Engineer: The target is uridine phosphorylase from Bacteroidota.

Target sequence: MNKAASELVLNPDGSVYHCNILPEQLADLVITVGDPDRVEKVSQYFDEIEFKTRKREIVTHTGSLNGRRITVISTGMGTDNIDIVFSELDALANIDLKTGEIKEDLRQLQFVRLGTSGALHQDIPVDSVVLSSHGLGMDGLLHFYEDSLMVRDLDMEEAFYEHADWDDSKAVPYVVKSSTELLEQLSSDQTINGITATALGFYGPQGRNLRLAPHPVDINEILSSFSHNDHRITNFEMETSGIYGLAAMMGHEALSVNCIVANRALGEFSKDSFKSVDKMIQYALEKLTNS

Starting minibinder: RRRRRRDRRRRDDRGRSRGDRRRSRRRRRLRYYEIMIKEMERLLKHFDHHHSHSGFFPHRGRGEVLAQLKFQLRRYRRRLAKALR

Predicted starting complex, target first:
Amino acid sequence: MNKAASELVLNPDGSVYHCNILPEQLADLVITVGDPDRVEKVSQYFDEIEFKTRKREIVTHTGSLNGRRITVISTGMGTDNIDIVFSELDALANIDLKTGEIKEDLRQLQFVRLGTSGALHQDIPVDSVVLSSHGLGMDGLLHFYEDSLMVRDLDMEEAFYEHADWDDSKAVPYVVKSSTELLEQLSSDQTINGITATALGFYGPQGRNLRLAPHPVDINEILSSFSHNDHRITNFEMETSGIYGLAAMMGHEALSVNCIVANRALGEFSKDSFKSVDKMIQYALEKLTNS
Amino acid sequence: RRRRRRDRRRRDDRGRSRGDRRRSRRRRRLRYYEIMIKEMERLLKHFDHHHSHSGFFPHRGRGEVLAQLKFQLRRYRRRLAKALR
């Protein structure tokens, strides 16, 4: 007996409530962006577009490039938005929305985040592309999912928890690996691999002090000084760990691709982040549709 | 006088000495083991009676997940016991 019918929130036309998508409109390759305006910046490269919708900040275009069907969707910022969007995308793939029953043959999606991020090390240049080999979550989302322990990289978590002297008042950090296949597919001499730290906010959670003092005041130093088995924390953003955790628990593949628009160690910013983001988009689309 | 300045400069931005940081990090490691053991015991207690994980883990069967959970629980129990000696 499934319980999904009483838990599904659908629009009158049967689409999922927030994303406003029907199952037949979703491709197996799903590109996520934070900014709804970036959806068109991705889909402008499609050979054709078969579907577009917008509901509030969630914009979705489905089309094809080089014979591969692709959905690009905006999520907004933060793992709370990731929870909404990814839960509905999985439901589109793996729940019969009319009966509310979980399908016997589960569909596997590939999720690729194309986003922006801030680098934590001097040697990671502004405008470079970082592939998140791991998402390190400071946000706490996965602690609301019973099975999250089974998808987490517990050795990495232990090392970080000890290193950071993590305060008990904060959610226990969780770490999830990327898709090995997607990471290998997108890796090249033009990209950098690293652990991406996911914060639940842009200011205090990332150590930025406006009028309110952050805690801990040294979060950037804690992250940048961490090393375990030749992995280091390279960059800060707000989505990756949630994407990796939800995808892993749902049986999907995920990779987060980060255009570095700021270097926090040097206090430098991209001179033209639009151009850098566009280069990242073209790189990712080429890797995802050619081979 | 310079001794006082050097001692202050050895502390991190939370005012902790190197020795204090090592003791704090050891406490965090032990705390992490305790948290993980508690969570693994909770998950194991409910594993057979409250849901099917096969619907959400298409690449891993229930038996494999259960075996991995038991392995990790035994591993962390040993780590905690060893660390407390």
């Amino acid at each position: 007996m499934n319980k999904a019918a009483s838990e599904l929130v659908l629009n009158p036309d049967g689409s999922v409530y927030h994303c406003n998508i029907l199952p037949e409109q979703l491709a197996d390759l799903v590109i996520t962006v934070g900014d709804p305006d970036r959806v068109e910046k991705v889909s402008q490269y499609f050979d054709e577009i078969e579907f577009k919708t917008r509901k509030r900040e969630i914009v979705t275009h489905t089309g094809s490039l080089n014979g591969r069907r692709i959905t690009v969707i905006s999520t907004g910022m933060g793992t709370d938005n990731i929870d909404i969007v990814f839960s509905e995308l999985d439901a589109l793939a793996n729940i019969d929305l009319k009966t509310g029953e979980i399908k016997e043959d589960l569909r596997q999606l590939q999720f690729v985040r194309l986003g922006t991020s801030g680098a934590l090390h001097q040697d990671i240049p502004v405008d470079s592309v970082v592939l998140s080999s791991h998402g390190l979550g400071m946000d706490g989302l996965l602690h609301f999912y019973e099975d999250s322990l089974m998808v987490r990289d517990l050795d990495m978590e232990e090392a970080f928890y000890e290193h950071a002297d993590w305060d008990d008042s904060k959610a226990v950090p969780y770490v999830v690996k990327s898709s090995t296949e997607l990471l290998e597919q997108l890796s090249s001499d033009q990209t950098i691999n690293g652990i991406t730290a996911t914060a639940l906010g842009f200011y205090g959670p990332q150590g930025r002090n406006l009028r309110l003092a952050p805690h801990p005041v040294d979060i950037n130093e804690i992250l940048s000084s961490f090393s375990h088995n030749d992995h280091r924390i390279t960059n800060f953003e707000m989505e990756t760990s949630g994407i990796y955790g939800l995808a892993a628990m749902m049986g999907h593949e995920a990779l987060s691709v980060n255009c570095i628009v700021a270097n926090r160690a040097l206090g430098e910013f991209s001179k033209d982040s639009f151009k850098s983001v566009d280069k990242m988009i073209q790189y990712a689309l080429e890797k995802l549709t050619n081979s | 006088r310079r001794r006082r300045r050097r001692d202050r400069r050895r502390r991190d931005d939370r005012g902790r000495s190197r020795g204090d940081r090592r003791r704090s990090r050891r406490r965090r490691r032990l705390r992490y083991y305790e948290i993980m053991i508690k969570e693994m015991e909770r998950l194991l207690k409910h594993f057979d009676h409250h849901h099917s994980h096969s619907g959400f883990f298409p690449h891993r069967g229930r038996g494999e997940v259960l075996a991995q959970l038991k392995f990790q629980l035994r591993r962390y129990r040993r780590r905690l016991a060893k660390a407390l000696r």

Analyst: All structures and binding outcomes here are computed predictions, not measurements.

Engineer: Is S24A+R28M+H59E an upgrade over the starting design for binding?

Analyst: No, it's a predicted sideways move, so the starting design stays. Binder Ser24 and His59 give up hydrogen bonds to target Asp165, Gln108 and Gly251. Met28 still lies against target Tyr161 but lacks arginine's salt bridges to Asp165 and Asp168. A new bridge from binder Arg42 to target Glu146 may compensate.

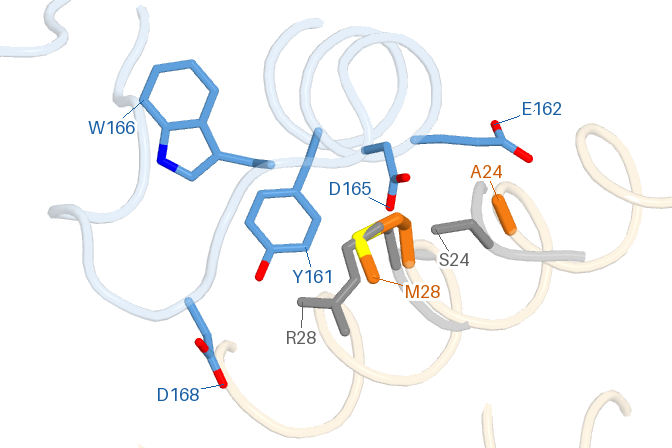
R28M and S24A near target Tyr161, Asp165 and Asp168, with old side chains gray, new ones orange and target residues blue. The close-ups each come from a single predicted structure, whose polar contacts are dashed; the discussion ignores those that don't recur across predictions.

Engineer: Does D13N+L43E+F57Y lose or gain affinity?

Analyst: Neither, as modelled, so it isn't kept. Asn13 sheds an acidic encounter with target Asp218 and Glu221, while Glu43 creates one with Asp147 and trades Met150 for Leu149. Binder Tyr57 hydrogen-bonds to target Asp147 and touches Met150. These effects may cancel.

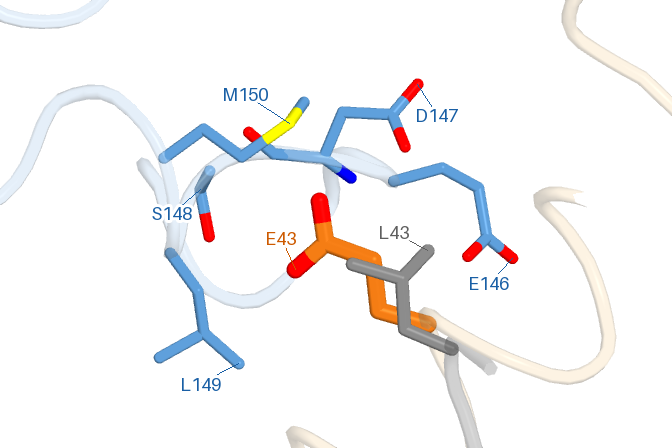
L43E near target Asp147, Leu149 and Met150.

Engineer: Would R25Y hurt the binder's grip?

Analyst: Yes, it's expected to weaken binding, so Arg25 stays. That arginine rests against target Glu162 and His163, whereas the variant cannot be placed reliably. A flexible, positive side chain may suit this acidic neighborhood better than a ring.

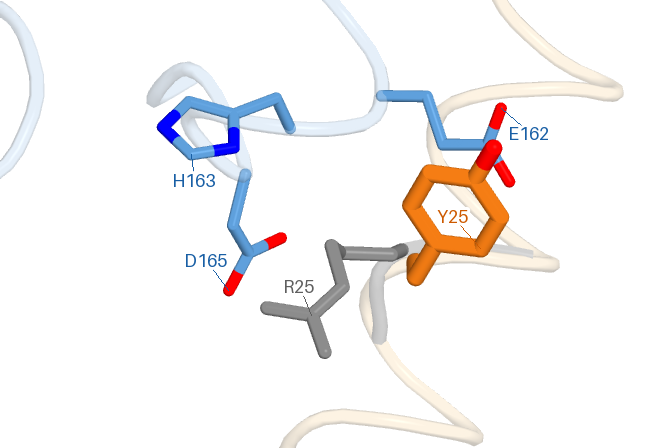
R25Y overlaid on the earlier pose, near target Glu162, His163 and Asp165.

Engineer: Does R29E+L69M+Y76E make the binder stick better?

Analyst: No, predicted binding is far worse, with no dependable pose. Originally, binder Arg29 forms a salt bridge with target Glu162, while Leu69 and Tyr76 contact target Met150 and Leu154, respectively. Adding glutamates opposite an acidic surface plausibly causes repulsion, though no substitution is isolated.

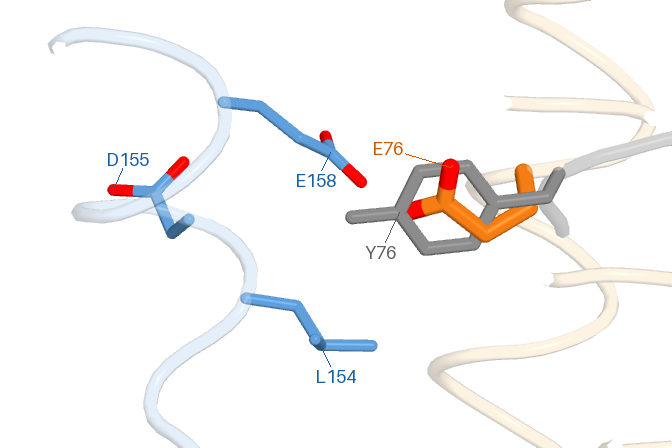
Y76E near target Leu154, Asp155 and Glu158.

Engineer: Say whether H46F raises binding.

Analyst: It does in the prediction, making this the best design so far. Binder His46 only grazes target Glu146, while phenylalanine settles against it. Binder Arg42 gains a salt bridge there, and Phe47 and Ser52 engage target Asp147, although Tyr76 leaves target Leu154. The larger nonpolar ring may seat this region better.

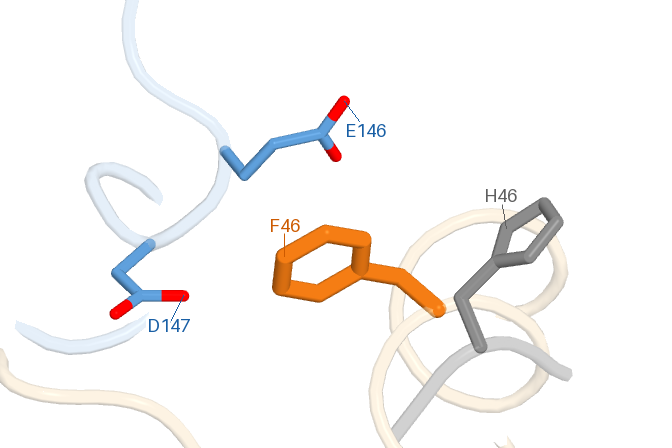
H46F near target Glu146 and Asp147.

Engineer: True or false: adding R8H+R25Y+F56Y strengthens binding.

Analyst: False; modelled binding gets much weaker, and the pose is uncertain. Binder Arg8 has no lasting contact to lose, but Arg25 touches target Glu162, and Phe56 nestles against target Asp147, Met150 and Val151. R25Y is already unfavorable alone; a hydroxyl at position 56 may add a burial penalty.

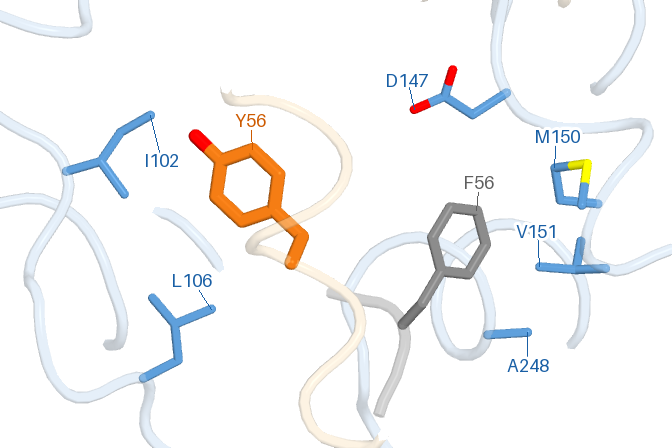
F56Y overlaid on the earlier pose, near target Asp147, Met150 and Val151.

Engineer: Is R16N+I35H+F56K an upgrade over the best design so far?

Analyst: No, it's a large predicted downgrade, without a trustworthy pose. It replaces binder Arg16, which pairs with target Asp165, Ile35, which covers target Val172, and Phe56. Polar side chains probably suit the latter two sites poorly, but their shares are unknown.

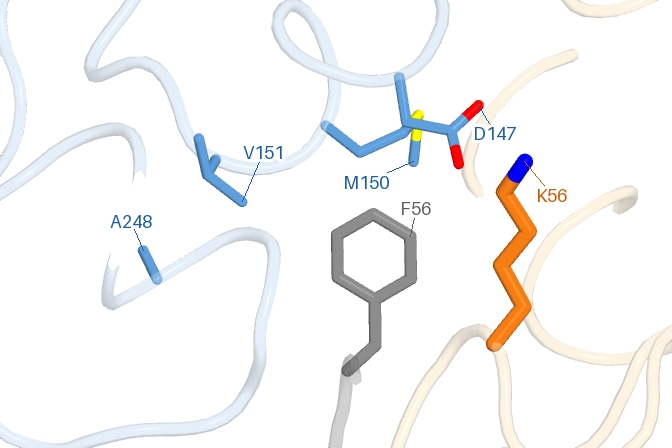
F56K overlaid on the earlier pose, near target Met150 and Val151.

Engineer: Does R28F lose or gain affinity?

Analyst: It loses a great deal of predicted affinity, and no reliable pose emerges. Binder Arg28 lies against target Tyr161, bridges to Asp165 and Asp168, and hydrogen-bonds to Trp166's backbone. Since methionine is tolerated in the first trial, alongside other substitutions, the rigid ring may matter more than the lost charge.

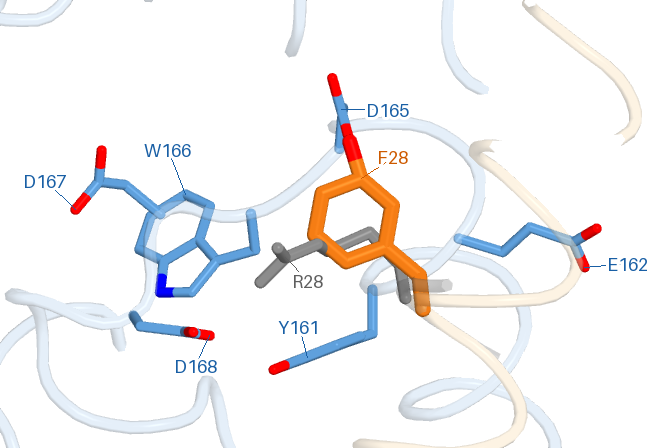
R28F near target Tyr161, Asp165 and Asp168.

Engineer: Would R14P+M40T+R75K hurt the binder's grip?

Analyst: Yes, computed binding weakens. Pro14 loses arginine's salt bridges to target Asp165 and Asp218, the shorter Thr40 scarcely reaches target Leu149, and Lys75 drops the bridge to target Asp155 despite keeping the charge. Any of these could contribute.

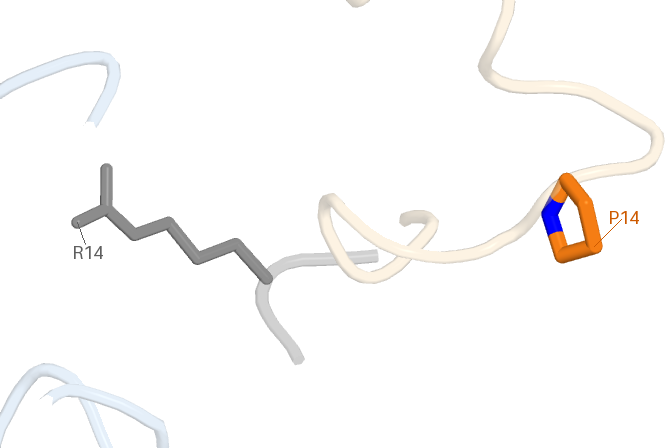
R14P, with the old binder overlaid on the new pose and no target residue close enough to draw.

Engineer: Does R11P+P58K+R79K make the binder stick better?

Analyst: Yes, it improves predicted binding, and all three join H46F. Position 11 has no steady contact either way, Lys58 just brushes target Leu106, and Lys79 preserves the salt bridge to target Glu158. Binder Tyr76 regains target Leu154, while Ser54 loses packing against target Asp147. These contacts don't clearly explain the gain.

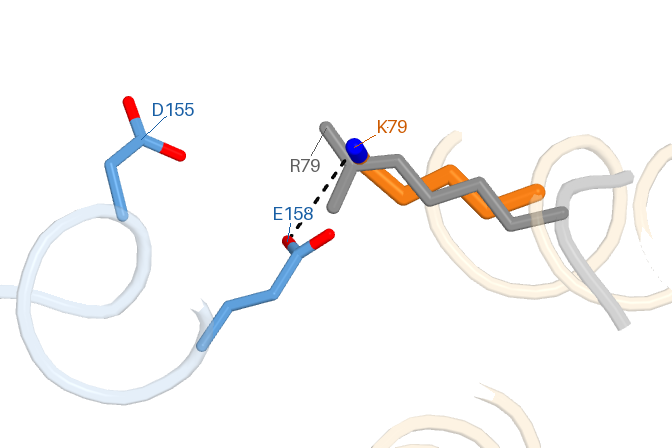
R79K near target Asp155 and Glu158.

Engineer: Say whether R28E+Y32W+F57Q raises binding.

Analyst: It doesn't; it sharply lowers modelled binding, and the binder shifts. Glu28 loses hydrogen bonds to the target backbone and brings negative charge beside Asp165. Trp32 still packs but lacks tyrosine's hydrogen bonds to target Leu154 and Glu157. Gln57 gives up only a marginal contact, so repulsion and lost hydrogen bonds seem likelier causes.

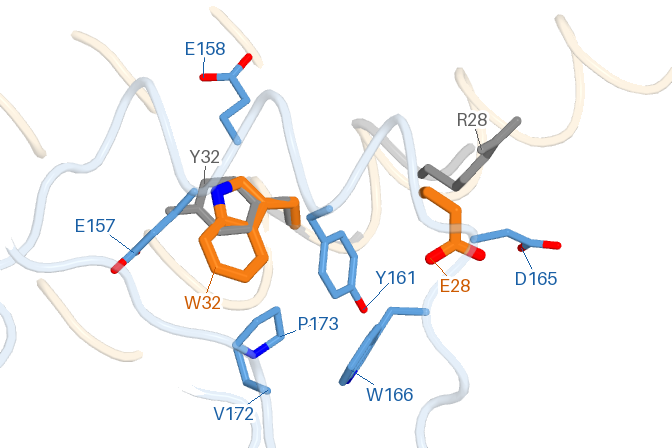
Y32W and R28E near target Glu157, Tyr161 and Asp165.

Engineer: True or false: R29H+L43I+F47M strengthens binding.

Analyst: False; predicted binding gets far weaker. His29 loses the salt bridge to target Glu162, Ile43 keeps target Leu149 but not Met150, and Met47 moves from target Asp147 to Met150. The pose changes and binder Arg28 and Arg31 also lose contacts, suggesting disruption along the helix.

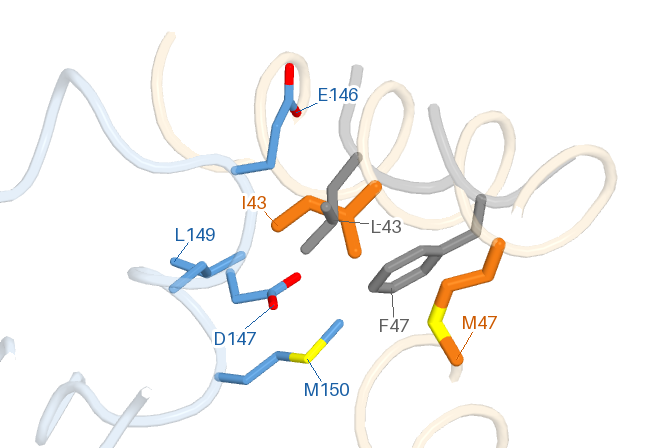
L43I and F47M near target Asp147, Leu149 and Met150.

Engineer: Is R10N+F47Y+H59R an upgrade?

Analyst: Yes, it's a predicted upgrade and becomes the best design so far. Asn10 and Arg59, at previously unengaged positions, hydrogen-bond to the backbones of target His163 and Gly251, respectively. Tyr47 hydrogen-bonds to target Asp147 where phenylalanine only packed, though binder Ser54 loses its bond there. Each new bond may help.

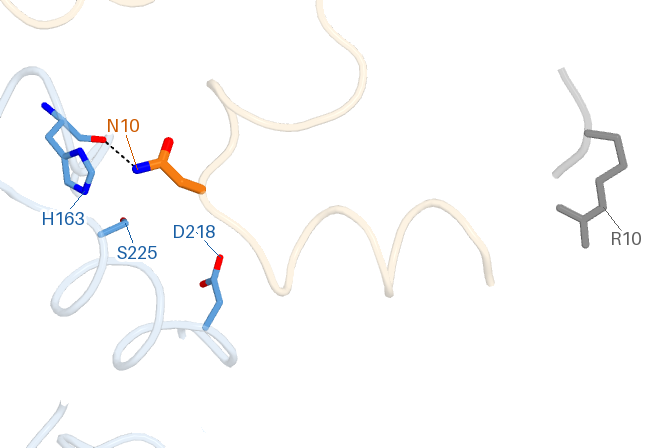
R10N near target His163, with the old binder overlaid on the new pose.

Engineer: Does M36K+E39G+F46L lose or gain affinity against that design?

Analyst: It loses heavily in computed affinity. Lys36 keeps methionine's contact with target Leu149 and pairs with Glu157, but approaches the positive Arg152. Gly39 loses the salt bridge to that arginine and may loosen the binder helix. Leu46 still touches target Glu146. The new pairing apparently cannot offset the costs.

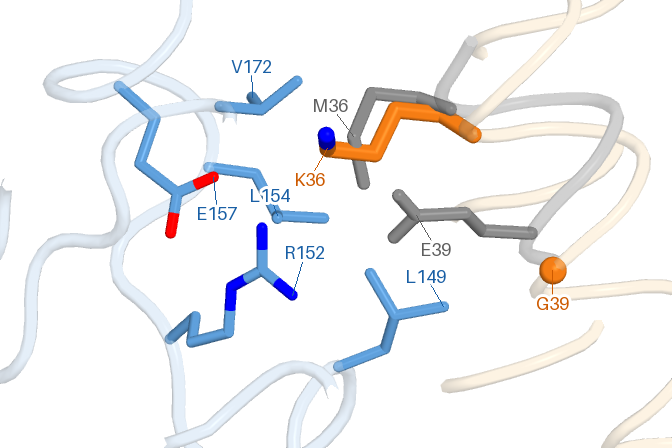
M36K and E39G near target Leu149, Arg152 and Glu157.

Engineer: Would R29Q+L43M+Y76R hurt the binder's grip?

Analyst: Yes, it's expected to weaken binding greatly. Gln29 reduces the salt bridge with target Glu162 to a hydrogen bond, while Met43 keeps leucine's partners. Arg76 exchanges target Leu154 and Glu158 for a bridge to Asp155. Every trial replacing Arg29 fares badly, suggesting its charge matters, although none changes it alone.

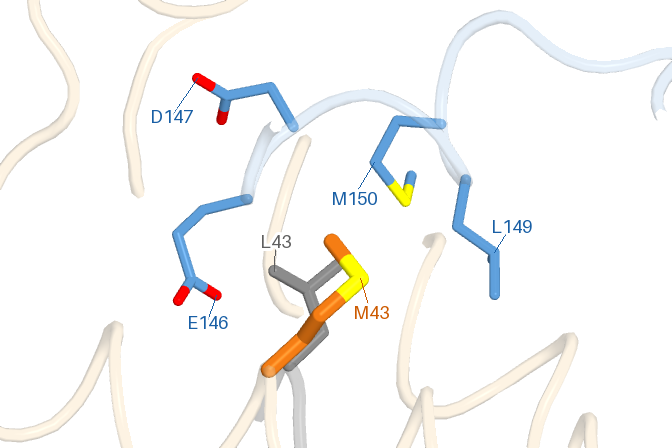
L43M near target Leu149 and Met150.

Engineer: Does R9N+S54T+G55K make the binder stick better?

Analyst: No, it makes predicted binding worse. Position 9 stays unengaged, Thr54 sits closer against target Asp147 and Met249, and Lys55 keeps glycine's backbone bond to Met249 while touching target Gly251. Binder Tyr76 loses its hydrogen bond to target Glu158, but the local contacts don't explain the decline.

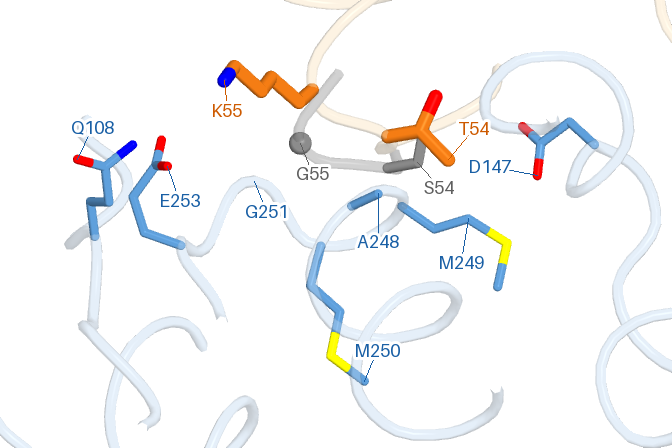
G55K and S54T near target Asp147, Met249 and Gly251.

Engineer: Which design is best overall?

Analyst: The one carrying R10N+R11P+H46F+F47Y+P58K+H59R+R79K. It is predicted to bind far better than the start, with a confidently modelled interface.

Final sequence: RRRRRRDRRNPDDRGRSRGDRRRSRRRRRLRYYEIMIKEMERLLKFYDHHHSHSGFFKRRGRGEVLAQLKFQLRRYRRKLAKALR

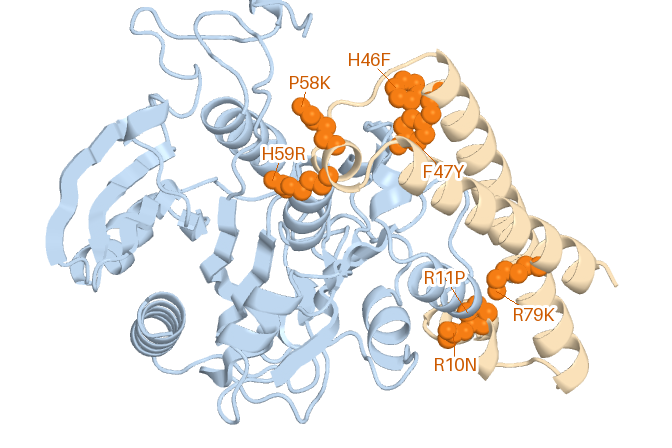
The final complex, with the target pale blue, the binder pale orange and side chains that differ from the start as orange spheres.

Engineer: What does this target want from a binder?

Analyst: The predictions favor positive side chains along its acidic surface: binder Arg25, Arg28 and Arg29 around target Glu162 and Asp165, and binder Arg75 and Lys79 opposite Asp155 and Glu158. Target Arg152 instead pairs with binder Glu39.

They favor nonpolar binder residues Ile35, Met36, Met40, Leu43, Phe56 and Leu69 over target Leu149, Met150, Val151 and Val172. Phe46, against target Glu146, is the only gain traced to a single substitution. Binder tyrosines 32, 33, 47 and 76 hydrogen-bond to target carboxylates, while Asn10 and Arg59 reach its backbone.

They disfavor the aromatic replacements tried at binder positions 25 and 28. Less certainly, because those substitutions come in groups, they argue against acids facing the acidic stretch, replacing Arg29 or Tyr32, polar groups at 35 or 56, and glycine at 39.